# An antibody Fv against a Maricaulis ferredoxin

The target was a Maricaulis protein annotated as the ferredoxin subunit of a nitrite reductase or ring-hydroxylating dioxygenase. Its site consisted mostly of loops, with short stretches of strand.

Target sequence: MTGMPVSGLPKAGTVLGHLDDLPDPGARASTWNDGAVILVRRGQTVTAFLNTCPHAQRPLNLPGGKVMLHEGQFIVCPVHGASFAATDGVCVGGPAAGYGLTGVEVEVVGGEVRVV

Starting Fv: VH: EVQLVESGGGLVQPGGSLRLSCAASGFTEDVPLENWVRQAPGKGLEWVGEIYSFDDVRTTHYAESVKGRFTISRDDSKNSLYLQMNSLKTEDTAVYYCARYIFEDDDNDDIYIKDFPWGQGTTVTVSS VL: DIVMTQTPLSLSVTPGQPASISCKSSQSLSLFKGLDNLNWVLQKPGQSPQRLIYEGLASRSGVPDRFSGSGSGTDFTLKISRVEAEDVGVYYCMQFLDGLTFGQGTKLEIK

A model of the two together, with the target as the first chain:
């Protein structure tokens, strides 16, 4: 069997949001029918990760889709402070050592953030 | 000003049950993590457990000493936290506090902990 | 579980003299870039606990200048440069990386 999607990832072509709706620099949670992601904006670049803290197994965001993003560089889980590099989701500190966020490849086309 | 008020404490026999409540006032935002902490007479502070809340989903974790006997729950409509205590032991005699932290959001989309309020406590006595 | 060990468990201090409280954790409390999840809580006589110094993600407002925290990783110190009568109480170090665990407490009294 080939071509089976990985469980929990959005399908290619899924629209996750629009660039102009994101703080710069900044991060927000975004949802689609079957899940949620964290979108991190820095200028015209967006990186995306599944919205699940590998330590707490819960969403990373606060109410209203807000995300703790330190110095535009580190996503911080509000539960216990697990911290992840915004560029690649690698854990840089806190209780999730040895784990990371699950990346979602995206592109920005005409201001639209889409899964590739 | 954020205020937390615990209630429901009292005298109960070993093996009995009791339900504690923590009512919050002065809040304008939900918080994702709430805690129960206890203090036995003349002793230090001991964590009892936590509840992490997001939308309709609740996740709880407990200290080993209370796991299986205590249950933490939340009622969003009353902005209240609960601790259901079953199979109580004399070792559970303590003042019980609820505690949670308050976030502050600044102009640069930085979010940090502003405060960590505690309630005034409610006393549980487990005695024959 | 992360075990927090405080020393000393009791202090009697003449007013105006310094005090120092040590806290050691069984595991590193590092968050990132030199920030640590080590916090100090004060419980004054007859009162509920209250925050004193929060590190990591917490605000530092409202802490008198005579209080300072130092240390990193597993070894931390709370210093009071000149103890005042209002400083009486039990001081706990606290972490919330894995549950909320506390040191045994250090009782500060005025001599």
């Amino acid at each position: 069997m080939t071509g089976m999607p990985v469980s929990g990832l959005p399908k290619a072509g899924t629209v996750l949001g629009h660039l102009d709706d994101l703080p710069d620099p900044g991060a927000r949670a975004s949802t689609w029918n079957d899940g949620a992601v964290i979108l991190v904006r820095r200028g015209q670049t967006v990186t995306a990760f599944l919205n699940t803290c590998p330590h707490a197994q819960r969403p990373l965001n606060l109410p209203g889709g807000k995300v703790m993003l330190h110095e535009g560089q580190f996503i911080v889980c509000p539960v216990h402070g697990a911290s992840f590099a915004a560029t690649d989701g690698v854990c840089v500190g806190g209780p999730a050592a040895g784990y990371g966020l699950t990346g979602v490849e995206v592109e920005v086309v005409g201001g639209e953030v889409r899964v590739v | 000003e954020v205020q937390l008020v615990e209630s429901g404490g009292g005298l109960v026999q070993p093996g009995g049950s009791l339900r504690l409540s923590c009512a919050a006032s002065g809040f304008t935002e939900d918080v994702p993590l709430e805690n129960w902490v206890r203090q036995a007479p003349g002793k230090g502070l001991e964590w009892v457990g936590e509840i992490y809340s997001f939308d309709d989903v609740r996740t709880t974790h407990y200290a080993e000493s209370v796991k299986g006997r205590f249950t933490i729950s939340r009622d969003d409509s009353k902005n209240s936290l609960y601790l259901q205590m079953n199979s109580l032991k004399t070792e559970d005699t303590a003042v019980y506090y609820c505690a949670r932290y308050i976030f502050e959001d600044d102009d640069n989309d930085d979010i940090y902990i502003k405060d960590f309020p505690w309630g005034q406590g409610t006393t549980v006595t487990v005695s024959s | 579980d992360i075990v927090m060990t405080q020393t000393p468990l009791s202090l009697s201090v003449t007013p105006g003299q310094p005090a120092s409280i040590s806290c050691k954790s069984s595991q590193s409390l590092s968050l990132f870039k030199g920030l640590d999840n080590l916090n100090w809580v004060l419980q004054k006589p007859g009162q509920s606990p209250q925050r004193l110094i929060y590190e990591g993600l917490a605000s530092r407002s409202g802490v008198p200048d005579r209080f300072s925290g130092s240390g990193s990783g597993t070894d931390f110190t709370l210093k009071i440069s000149r103890v005042e009568a209002e400083d009486v109480g039990v001081y706990y170090c606290m972490q919330f990386l894995d549950g909320l665990t506390f040191g045994q407490g250090t009782k500060l009294e005025i001599k």

All structures and binding outcomes described here were computed rather than measured. Numbering runs sequentially along each chain; binder residues carry VH or VL, and unprefixed residues belong to the target.

## CDR-H2 and CDR-L1

Round 1 combined VH Y52E with VL F32V, and the binder ended up predicted to bind about as well as before. In CDR-H2, tyrosine had lain against R58 and V79 and hydrogen-bonded to the P59 backbone; glutamate kept V79 and formed a salt bridge with R58. In CDR-L1, phenylalanine had covered H70, F74, V76 and S83, whereas valine reached only F74. The new charge pair may have offset the lost packing. The starting Fv remained the working design.

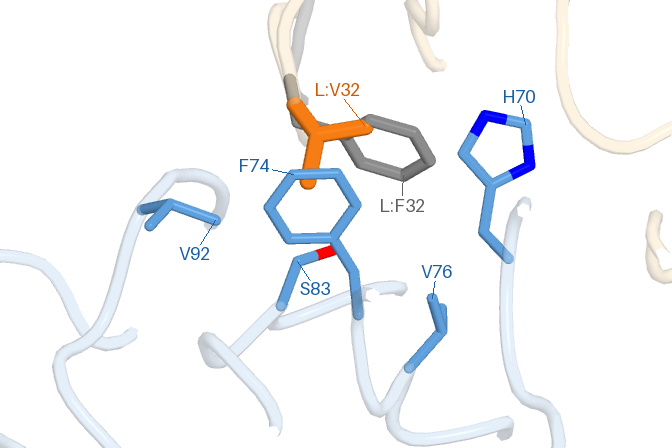
VL F32V beside target H70, F74, V76 and S83, with the old side chain gray, the new one orange and target residues blue. Only one of the repeated predictions is pictured each time, with dashes for its possible hydrogen bonds; some don't hold up in repeat predictions, and the text doesn't count them.

In round 2, VH R58E and VL L31V together decreased predicted affinity. VH R58 had made no lasting contact, but VL L31 had rested on G81 and shared a backbone hydrogen bond with G93. The variant could not be placed reliably, so a poorer fit of the shorter valine was only a possibility.

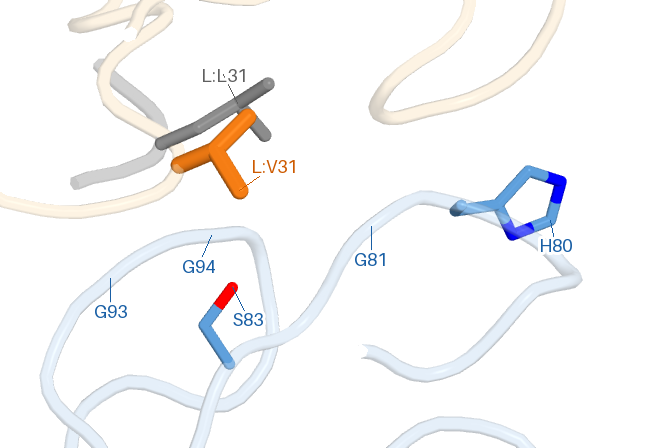
VL L31V near target G81, S83 and G93.

Round 3 gave a VH L33I, VH T59P and VL L31V variant that was, by the model's reckoning, a weaker binder than the working design. The original residues had touched V79, R58 and G81, respectively. No dependable pose emerged. Valine was shared with the previous round, but altered branching in CDR-H1 or proline's constraint on CDR-H2 could also have contributed.

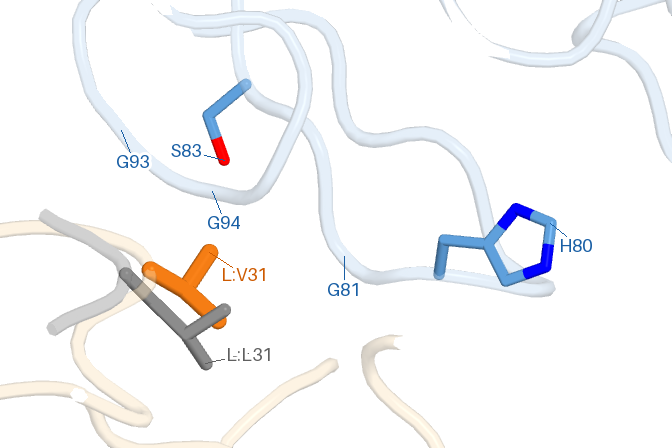
VL L31V with target H80, G81, G93 and G94.

## CDR-H3 and the surrounding loops

With VH D109G and VH Y112W in round 4, the complex was expected to form less readily. The aspartate had made a salt bridge with R28, which glycine could not supply, while the tyrosine had no regular partner. The variant's placement was uncertain, and neither mutation could be singled out.

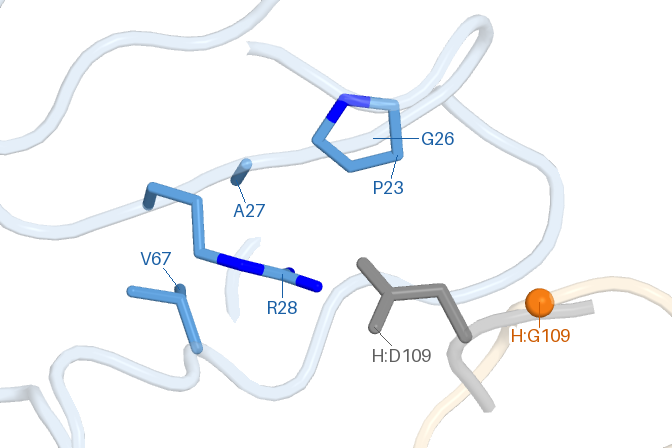
VH D109G near target R28 and V67.

As for round 5, VH Y101L with VL F32Y left the binder predicted to bind worse. VH Y101 had only grazed P78 and V79, whereas VL F32 had occupied the patch around F74 and V76. An added hydroxyl might have suited that largely nonpolar surface poorly, or the CDR-H3 ring might have supported its loop; no reliable structure settled the matter.

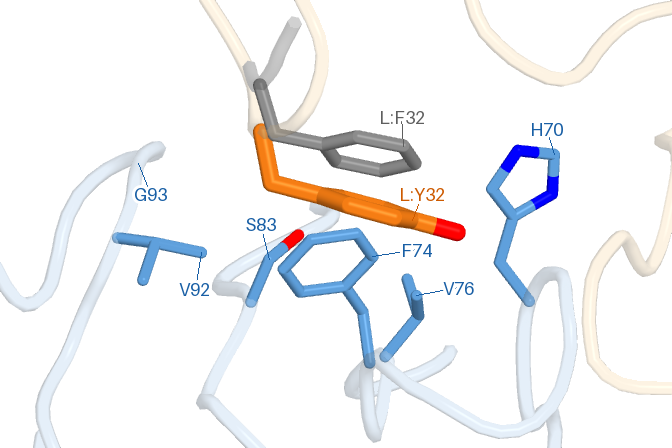
VL F32Y laid onto the earlier design's pose, beside target H70, F74, V76 and S83.

Round 6 introduced VH Y52E, VH V57S and VL L31I, which lowered computed affinity. VH Y52 had engaged R58, P59 and V79, VH V57 had no stable contact, and the new contacts could not be assigned. Every variant with a β-branched residue replacing VL L31 had now fared worse, suggesting that leucine fitted better against G81, although it was never changed alone.

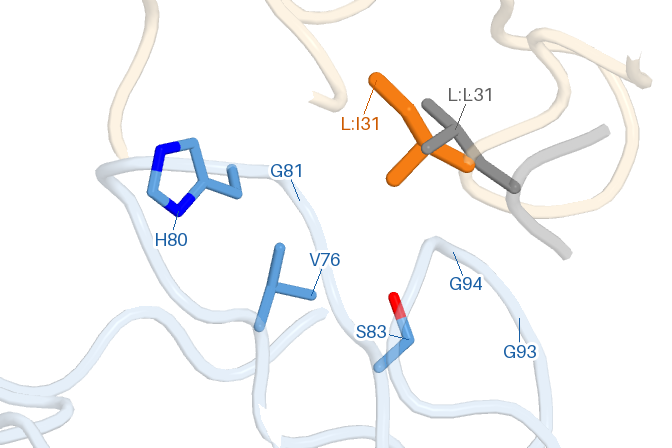
VL L31I beside target G81, S83 and G93.

The round 7 variant, carrying VH T59D, VL F96D and VL L97K, was modelled as a weaker binder than the working design. Threonine had touched R58; in CDR-L3, phenylalanine had brushed V79 and H80, and leucine had leaned on P95. Burying new charges there may have been costly, but the variant had no trustworthy pose. The working design was still the starting Fv.

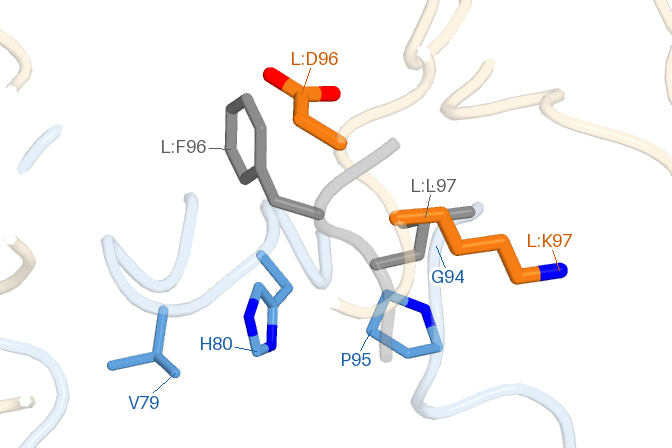
VL L97K and VL F96D near target V79, H80, G94 and P95.

## The surfaces around R58 and F74

Once VH E29Y and VH S53W were made in round 8, the complex was predicted to form more readily. VH position 29, in CDR-H1, made no persistent contact before or after. VH S53 had also lacked one, but the tryptophan's backbone hydrogen-bonded to R58. Neighbouring VH Y52 exchanged its packing on R58 for A56 and H80, and VH P32 reached P78. The bulky ring may have helped reseat CDR-H2, though its effect was not isolated. Both mutations were carried forward.

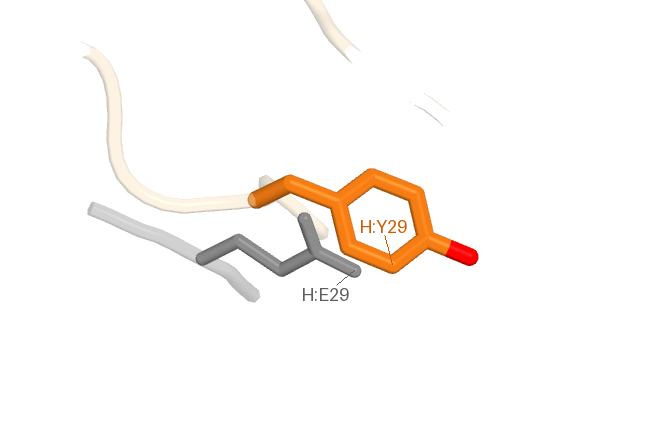
VH E29Y, with no target residue close enough to be drawn.

Round 9 brought VH I111V and VL K33P, and the binder ended up with better predicted binding. In CDR-H3, valine kept isoleucine's contacts with L62 and K66 but lost M68. The lysine had by then lost steady contact with the target, whereas proline settled against F74, and the VL L31 backbone gained a hydrogen bond to S83. Proline packs well on aromatic rings and may also have stiffened CDR-L1. Both mutations joined the working design.

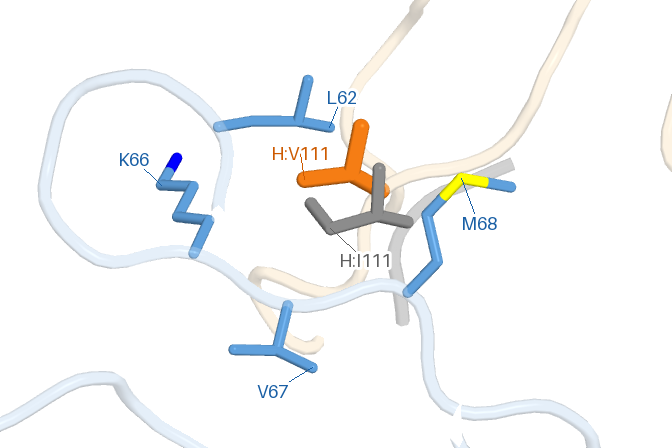
VH I111V beside target L62, K66 and M68.

## Around H80

In round 10, VH E50N, VL L57V and VL F96Y sharply decreased predicted affinity. VH E50 had hydrogen-bonded to H80, which VL F96 touched lightly; VL L57, in CDR-L2, no longer had a steady partner. The shorter, neutral asparagine may have failed to hold the histidine, or the new hydroxyl may have crowded it. No secure pose was available to check either idea, and the mutations were dropped.

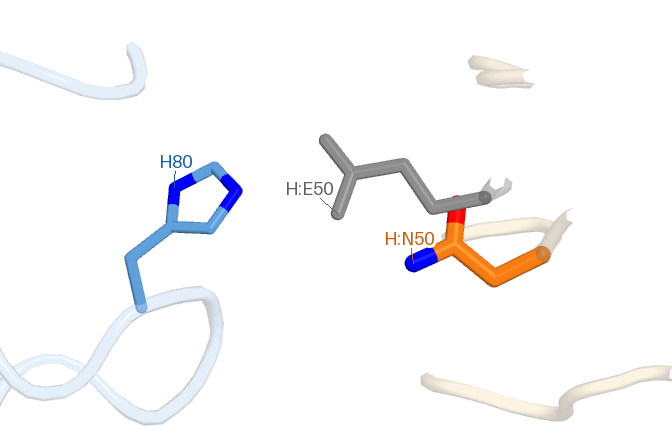
VH E50N beside target H80.

Round 11 combined VH D109G, VL S30M and VL L97S into what the model reckoned a stronger binder than the working design. Glycine gave up salt bridges with R28 and K66 for a main-chain hydrogen bond with E71. Methionine preserved the backbone bond to G94. VL S97 kept leucine's contact with P95 and added a hydrogen bond to the H80 backbone, plausibly a good use of a small polar side chain. VH D109G had also appeared in the weaker round 4 variant, so the accompanying mutations or the changed background seemed to matter. All three were retained.

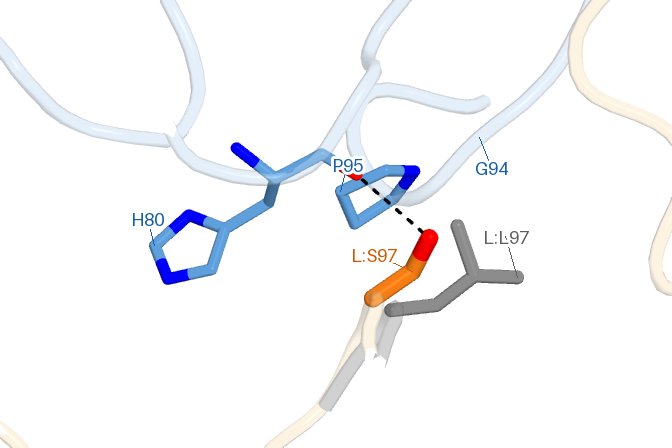
VL L97S near target H80, G94 and P95.

## The VH aromatic residues

After VH Y29F and VH F103Y in round 12, the complex was expected to form less readily. VH F29 skimmed L62 and P63, where tyrosine had made no steady contact. VH F103 had nestled against M68, P78 and G81; tyrosine traded G81 for L62 and hydrogen-bonded to the P78 backbone. Elsewhere, VH G109 lost E71, VH D110 lost H70 and VH D30 lost P63, perhaps outweighing the new bond. The working design stood.

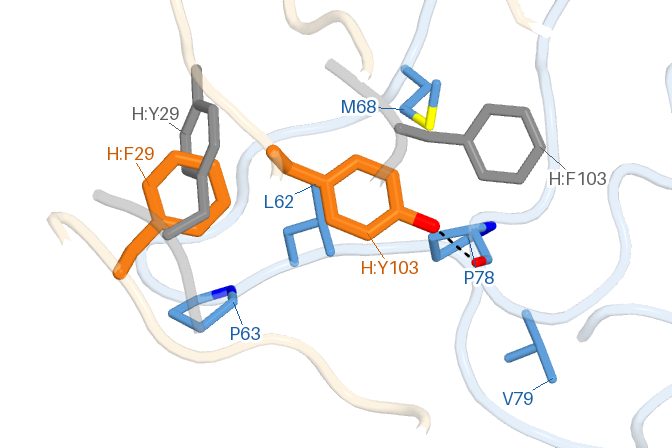
VH F103Y and VH Y29F near target L62, P63, M68 and P78, with the old binder laid onto the new pose.

As for VH W53D with VH F103Y in round 13, predicted binding ended up far worse. Tyrosine again bonded to the P78 backbone, but lost M68 as well as G81. Aspartate lacked tryptophan's backbone bond to R58, the pose shifted, and VH Y52 parted from A56. The larger decline than in round 12 suggested that tryptophan helped position CDR-H2. Neither mutation was kept.

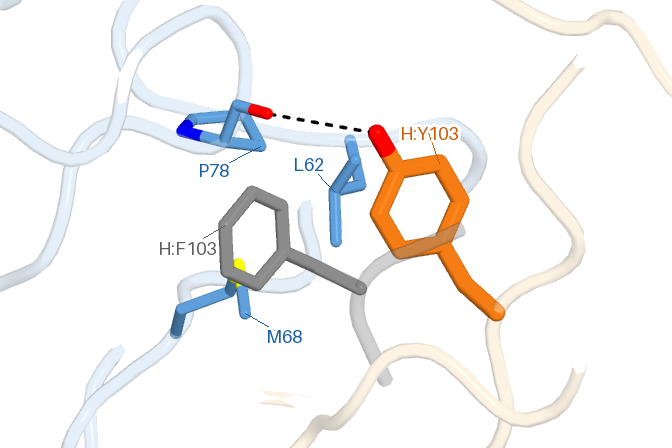
VH F103Y beside target L62, M68 and P78, with the old binder laid onto the new pose.

In round 14, VH F54E and VH Y101S greatly reduced computed affinity. Phenylalanine had spanned R58, P59 and N61; glutamate retained only P59 and formed no salt bridge with the arginine. VH Y101 had by then packed against V79 and hydrogen-bonded to its backbone, while serine made no lasting contact. Lost aromatic surface probably mattered, though the two effects could not be separated. Both mutations were discarded.

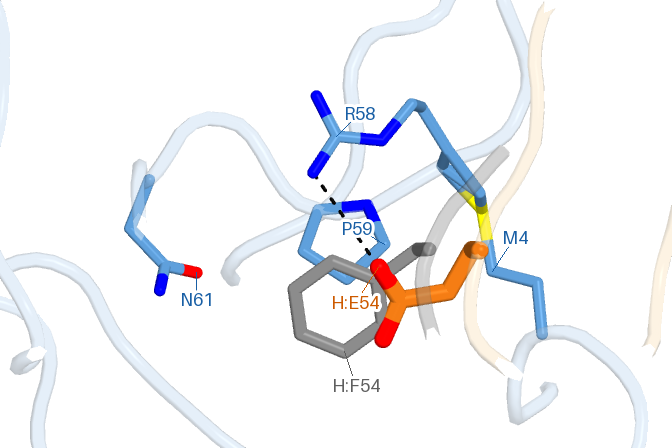
VH F54E beside target R58, P59 and N61.

## The whole interface

The best design came from round 11 and was predicted to bind far better than the start. It carried VH E29Y, VH S53W, VH D109G, VH I111V, VL S30M, VL K33P and VL L97S.

Final Fv: VH: EVQLVESGGGLVQPGGSLRLSCAASGFTYDVPLENWVRQAPGKGLEWVGEIYWFDDVRTTHYAESVKGRFTISRDDSKNSLYLQMNSLKTEDTAVYYCARYIFEDDDNGDVYIKDFPWGQGTTVTVSS VL: DIVMTQTPLSLSVTPGQPASISCKSSQSLMLFPGLDNLNWVLQKPGQSPQRLIYEGLASRSGVPDRFSGSGSGTDFTLKISRVEAEDVGVYYCMQFSDGLTFGQGTKLEIK

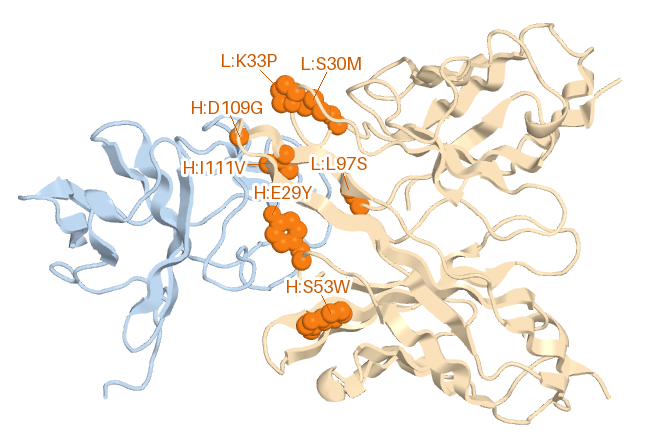
The final complex, with the target pale blue, the binder pale orange and side chains that differ from the start as orange spheres.

The predictions favored aromatic residues at VH 52, 53 and 54 along the target loop from A56 to N61, tyrosine at VH 101 against V79, and phenylalanine at VH 103 against M68 and P78. Around H80, they favored glutamate at VH 50 and a small hydrogen-bonding residue at VL 97. The preferred CDR-L1 placed leucine at VL 31 against G81, followed by phenylalanine and proline over F74, with backbone bonds to G93 and G94.

They disfavored variants with β-branching at VL 31, charges at VL 96 and 97, acids at VH 53 or 54, or tyrosine replacing phenylalanine at VH 103, VL 32 or VL 96. Because every round changed several residues, each single-position preference remained an inference.